The target is a STAS/SEC14 domain-containing protein from Acidobacteriota, or possibly one domain of it: MPFAFTDLGSHYLLVLSGVFTDRDLRELALTVKAAEEAAPVTLNRIVDGTQIESFKIGFPILSILTERRRAFPVKNPIKTALLVRGKVAFGLARMFQLLNTAPGVQVRIVDSREEALAWFEGGAPNRMDNSAFPG

The starting design is an 85-residue minibinder: SLLRIYQRAWPLIERRLAARGETVEEFIRNNTFEDVYDFVDDAVHSVGADEAGLKSPDDLSEEQEEELFEIAISMLIDRKRELQQ

The target site is largely helical. It combines a hydrophobic surface, including F59, L62, V88, G91, M95, L98 and L99, with the positive charges of K87 and R94 and a loop containing I57. The binder meets it mainly with helices 3 and 4. All structures and binding effects described here are inferred by computation, not observed in experiments.

## Variant 1: E34→D

The binder's E34, in helix 3, rests against the target's V88. Shortening it to aspartate is predicted to impair binding severely, and the variant has no reliable placement on the target. Since the charge is the same, the likely problem is reach, or aspartate's poorer fit in a helix.

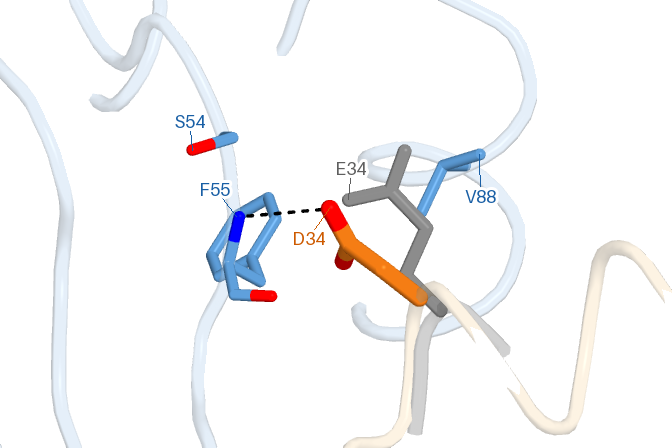
E34→D near the target's S54, F55 and V88, with the old side chain in gray, the new one in orange and target residues in blue. Each close-up shows one of several predicted models, with close polar atoms joined by dashes; some don't hold up in repeat predictions, and the text doesn't count them.

## Variant 2: V36→K + F69→V

In helix 3, the binder's V36 touches the target's F59, while F69 in helix 4 lies across the target's F90, G91 and R94. Predicted binding falls sharply, leaving no trustworthy pose. Either change could be responsible: one brings a charge to a hydrophobic contact, and the other removes a broad aromatic ring.

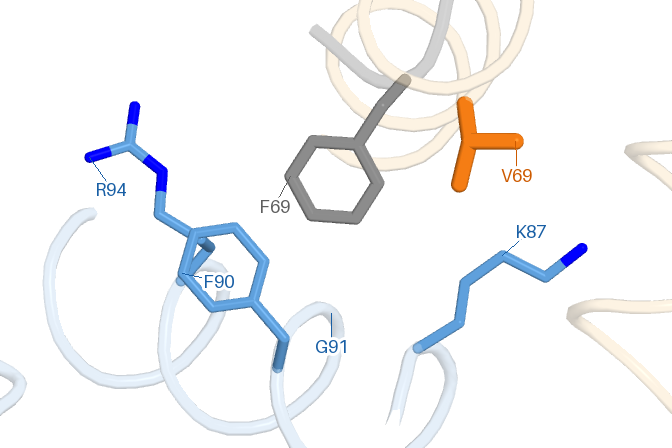
F69→V with the target's K87, F90, G91 and R94.

## Variant 3: T32→I + E65→Y

The binder's loop residue T32 contacts the target's K56, and E65 in helix 4 forms a salt bridge with the target's K87. This pair is predicted to impair binding, and its position on the target is uncertain. Tyrosine cannot keep the salt bridge, and isoleucine lacks a hydroxyl that may help start helix 3.

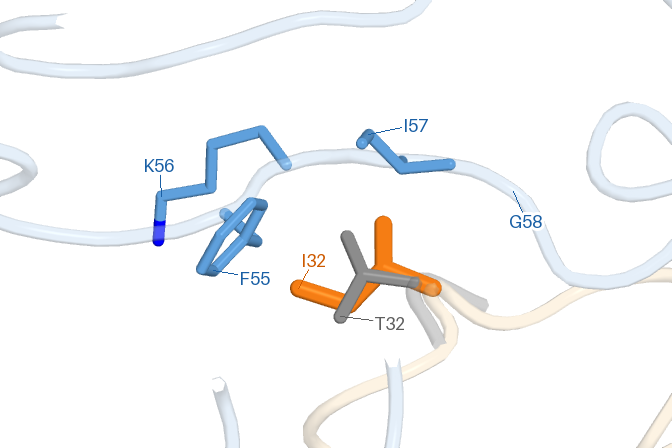
T32→I beside the target's F55, K56, I57 and G58.

## Variant 4: E34→K + L76→Y

This variant reverses the charge of the binder's E34, next to the target's V88, and enlarges L76, a helix 4 residue against the target's F59 and M95. Binding is predicted to be much weaker, with no dependable pose. Lysine may be unwelcome near the target's K87, or tyrosine may crowd the hydrophobic center.

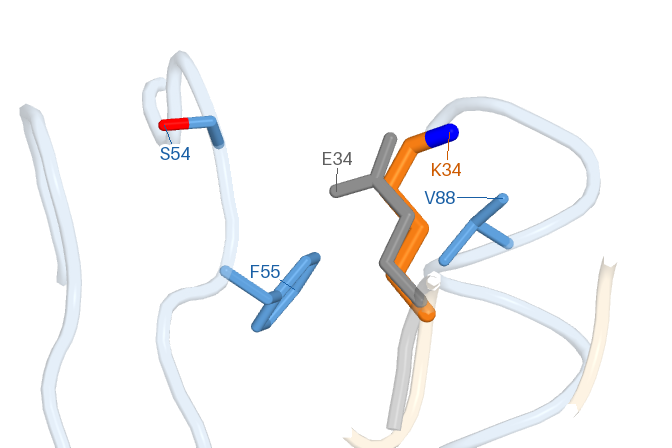
E34→K laid onto the earlier design's pose, with the target's S54, F55 and V88.

## Variant 5: D38→E

The binder's D38, in helix 3, only grazes the target's V88. Lengthening it leaves predicted binding essentially unchanged, so the starting sequence remains the best design so far. Glutamate also just brushes V88, suggesting that this position is too peripheral for the extra carbon to matter.

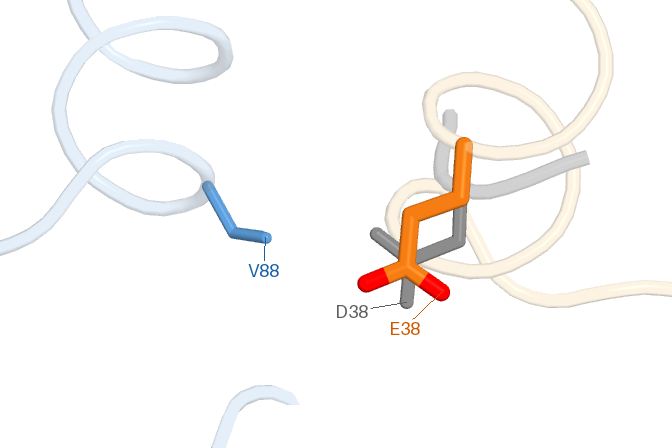
D38→E near the target's V88.

## Variant 6: E70→K

From helix 4, the binder's E70 makes a salt bridge with the target's R94. Lysine here is predicted to impair binding drastically, and no convincing complex emerges. The likely reason is that an attraction has become a repulsion, with two positive side chains facing each other.

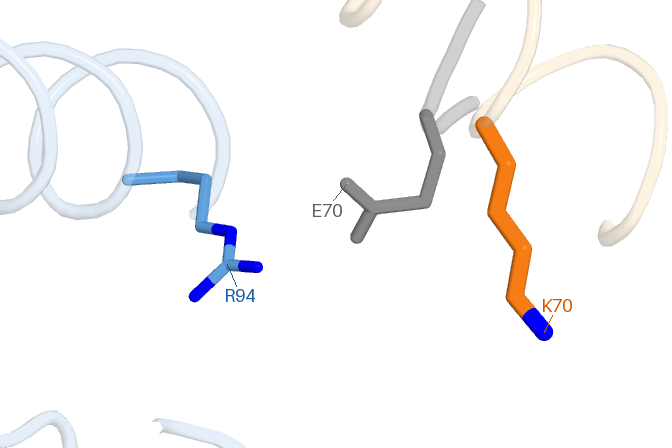
E70→K with the target's R94.

## Variant 7: E34→F + F69→M

The binder gains a ring at position 34, beside the target's V88, and loses the one at 69 that covers the target's F90, G91 and R94. The prediction is a large loss of binding, without a settled pose. Glycine leaves an open patch on a helix, which methionine may cover less well than a flat ring, though the bulk at 34 could also be to blame.

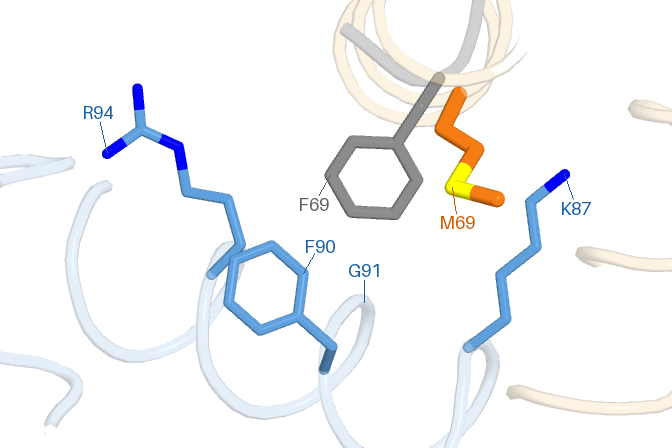
F69→M laid onto the earlier design's pose, with the target's K87, F90, G91 and R94.

## Variant 8: K80→L

The binder's K80, in helix 4, lies against the target's F59, S63 and L99 and hydrogen-bonds to S63. Leucine is predicted to improve binding greatly, making this the best design so far and the basis for the next variants.

L80 gives up the hydrogen bond but keeps those neighbors and adds the target's L62. The binder's F33 also reaches L62, I77 reaches L99, and N31 forms a backbone hydrogen bond with F59, while the T32 contact with K56 and the Q84 hydrogen bond to S63 disappear. Leucine probably fills this greasy hollow without the cost of partly burying a charge.

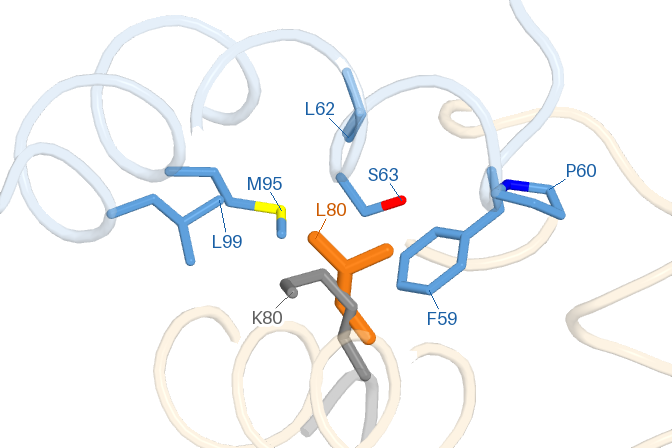
K80→L among the target's F59, P60, L62, S63, M95 and L99.

## Variant 9: I28→K + L80→K

Lysines replace the binder's I28, in helix 2 against the target's F59, and L80, against F59, L62, S63 and L99. Together they are predicted to impair binding heavily. K28 still touches F59, but K80 makes no lasting contact, and the binder's F33 and I73 lose L62 and M95, respectively. Restoring the charge at 80 could explain much of this, although K28 may contribute.

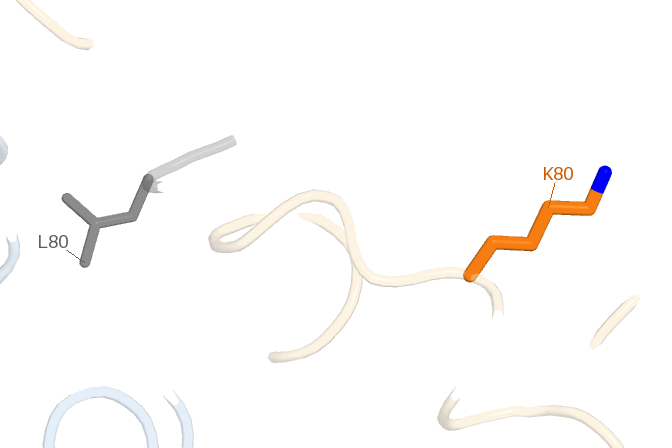
L80→K with the old binder laid onto the new pose and no target residue close enough to draw.

## Variant 10: R29→V + T32→D

The binder's R29, in helix 2, skims the target's P60, and T32 now lightly touches I57, G58 and F59. Modelled binding weakens with this pair. V29 has no stable contact and D32 settles against the target's K56 and I57, while the backbone hydrogen bond from the binder's N31 to F59 is lost. A shift in the binder's loop may cost more than the new contacts return.

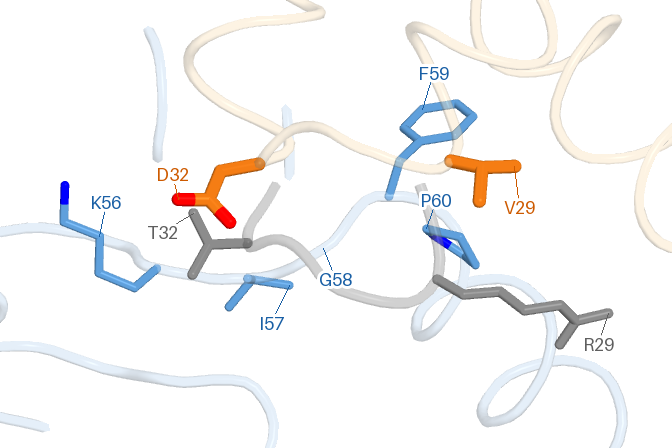
R29→V + T32→D with the target's K56, I57, G58, F59 and P60.

## Variant 11: E34→M

Here the only substitution is at the binder's E34, still against the target's V88. Methionine is predicted to make little difference to binding and is not carried forward. It keeps the V88 contact, which suggests that a long, flexible side chain matters more here than a negative charge.

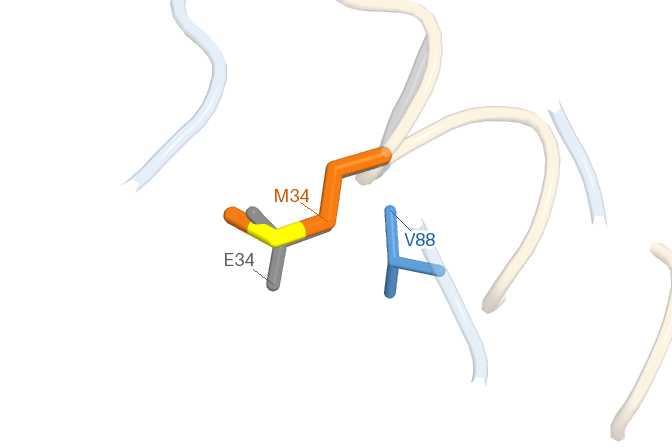
E34→M beside the target's V88, with the old binder laid onto the new pose.

## Variant 12: I73→T

The binder's I73, in helix 4, fits against the target's G91, R94 and M95. Threonine is predicted to impair binding markedly. It retains R94 and M95 but no longer reaches G91, and the interface rearranges: the binder's F69 moves from R94 toward K87, and N31 loses its backbone hydrogen bond. A smaller, polar side chain probably leaves the space over the glycine underfilled.

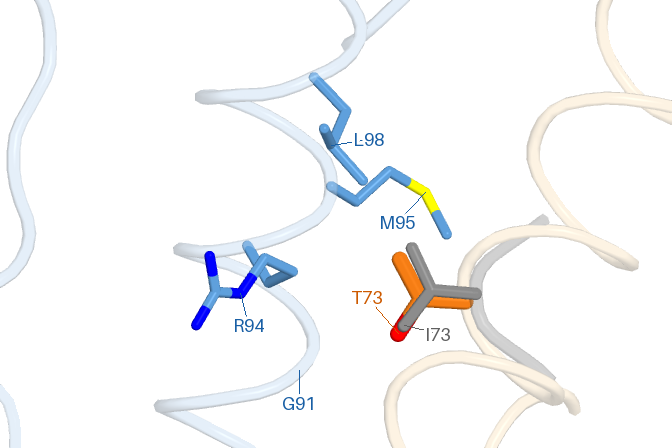
I73→T with the target's G91, R94, M95 and L98.

## Variant 13: E34→Y + L83→W

Large aromatics replace the binder's E34, at the target's V88, and L83, which meets the target's F59 and P60 from late in helix 4. A steep drop in binding is predicted. Y34 keeps V88, but W83 holds only P60, and the binder's N31 hydrogen bond and F33 contact with L62 both go. Either ring may be pushing the binder out of its close fit.

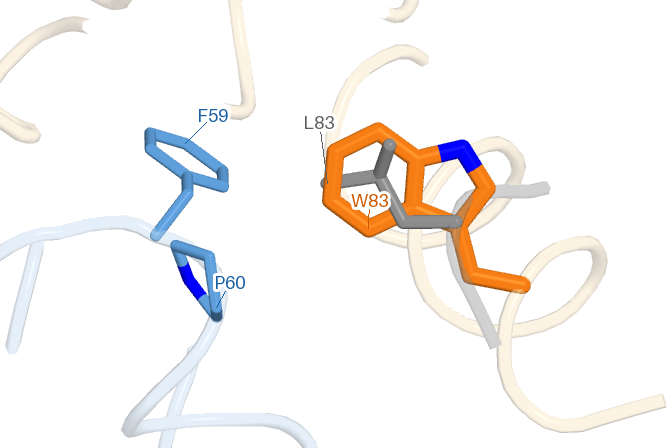
L83→W next to the target's F59 and P60.

## Variant 14: Y37→V + I77→A

Two binder side chains shrink: Y37 in helix 3, which leans on the target's K87, and I77 in helix 4, which spans M95, L98 and L99. The variant is predicted to impair binding. V37 loses steady contact and A77 retains only L98. Lost packing is the likely cause, though the share of each substitution is unknown.

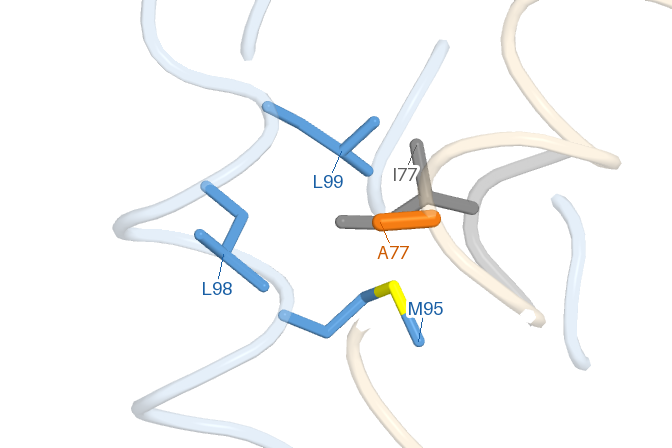
I77→A with the target's M95, L98 and L99.

## Variant 15: F33→E + L80→P

The binder's F33, in helix 3, nestles among the target's F59, L62, V88, G91, L92 and M95, and its backbone hydrogen-bonds to I57. L80 occupies the neighboring hollow by F59, L62, S63 and L99. Changing both is predicted to weaken binding profoundly, leaving no credible pose. A charge in a hydrophobic pocket or a proline within a helix could each be enough.

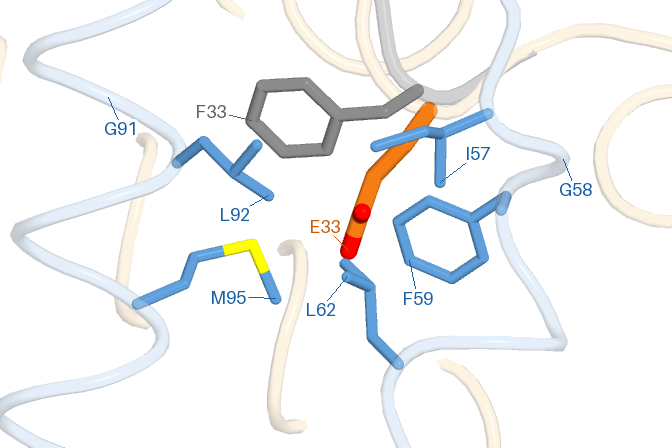
F33→E laid onto the earlier design's pose, with the target's I57, G58, F59, L62, G91, L92 and M95.

## Variant 16: I28→V + E62→R

The binder's I28 touches the target's F59, whereas the binder's E62, in helix 4, has no regular partner on the target. This combination is predicted to improve binding, and both substitutions carry forward in the best design so far. V28 still touches F59 and R62 remains unengaged, so the contacts do not explain the gain or show which change provides it.

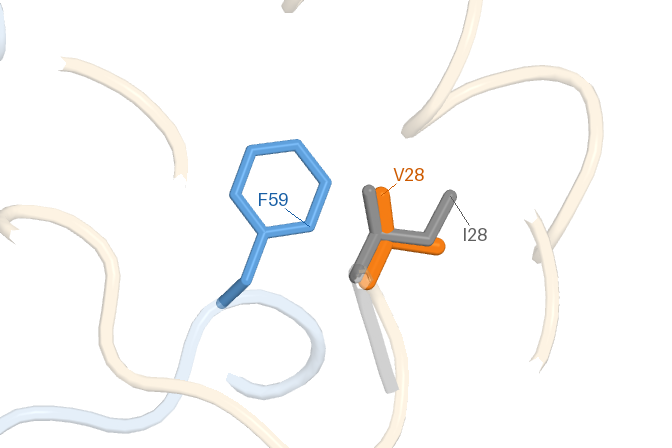
I28→V against the target's F59.

## Variant 17: Y37→F + D38→N

In helix 3, the binder's Y37 rests on the target's K87 and V88, and D38 just brushes K87. Predicted binding holds about level, and neither substitution is kept. F37 preserves both contacts, while N38 only grazes V88. The ring at 37 appears sufficient without its hydroxyl, and the charge at 38 seems dispensable.

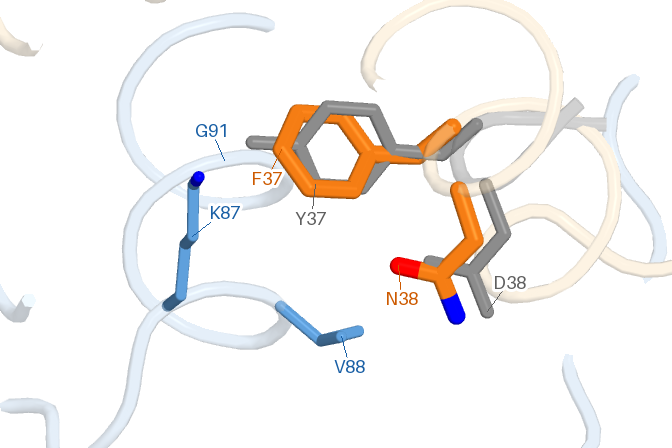
Y37→F + D38→N with the target's K87, V88 and G91.

## Variant 18: I77→V + L83→F

This variant trims the binder's I77, over the target's M95, L98 and L99, and enlarges L83, at F59 and P60. It is predicted to impair binding substantially. Both new residues keep their predecessors' partners, yet the binder's F33 and L80 lose the target's L62. A slight change in how helix 4 sits may loosen the center, though neither substitution is tested alone.

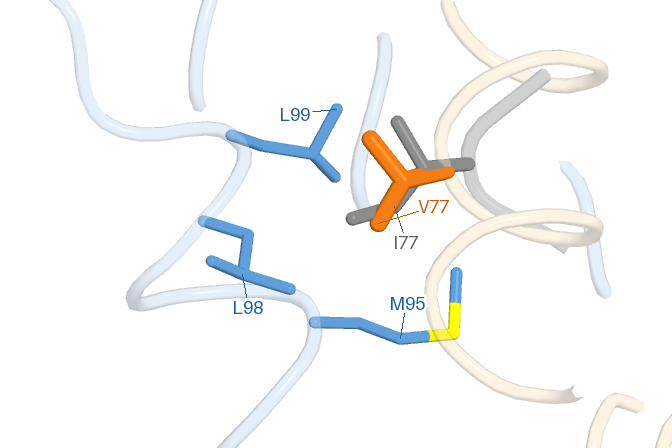
I77→V with the target's M95, L98 and L99.

## What this target wants

The best design overall is variant 16: SLLRIYQRAWPLIERRLAARGETVEEFVRNNTFEDVYDFVDDAVHSVGADEAGLKSPDDLSREQEEELFEIAISMLIDRLRELQQ

It carries I28→V + E62→R + K80→L, has a confidently modelled interface, and is predicted to bind far better than the starting design.

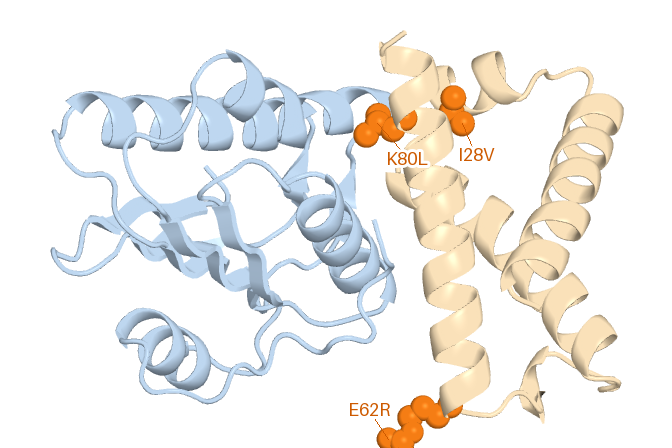
The final complex, with the target in pale blue, the binder in pale orange and side chains that differ from the start as orange spheres.

The predictions favor a closely fitted hydrophobic center. The clearest evidence is for leucine over lysine at binder position 80, by the target's F59 and L62, and isoleucine over threonine at 73, over G91 and M95. The binder's F33, V36, F69, L76, I77 and L83 complete this surface, although they were changed only in pairs. Backbone hydrogen bonds from the binder's N31 and F33 secure the target's I57 to F59 stretch.

At the rim, the predictions favor an acid at binder position 70 facing the target's R94, while D41 pairs with K87. Position 34 accepts a long, flexible glutamate or methionine against V88, position 37 accepts tyrosine or phenylalanine, and position 38 tolerates conservative changes.

They argue against a positive charge opposite R94, aspartate at 34, and charged or polar side chains in the center. More tentatively, they disfavor shrinking binder residues 69 or 77 and placing bulky rings at 34, 76 or 83.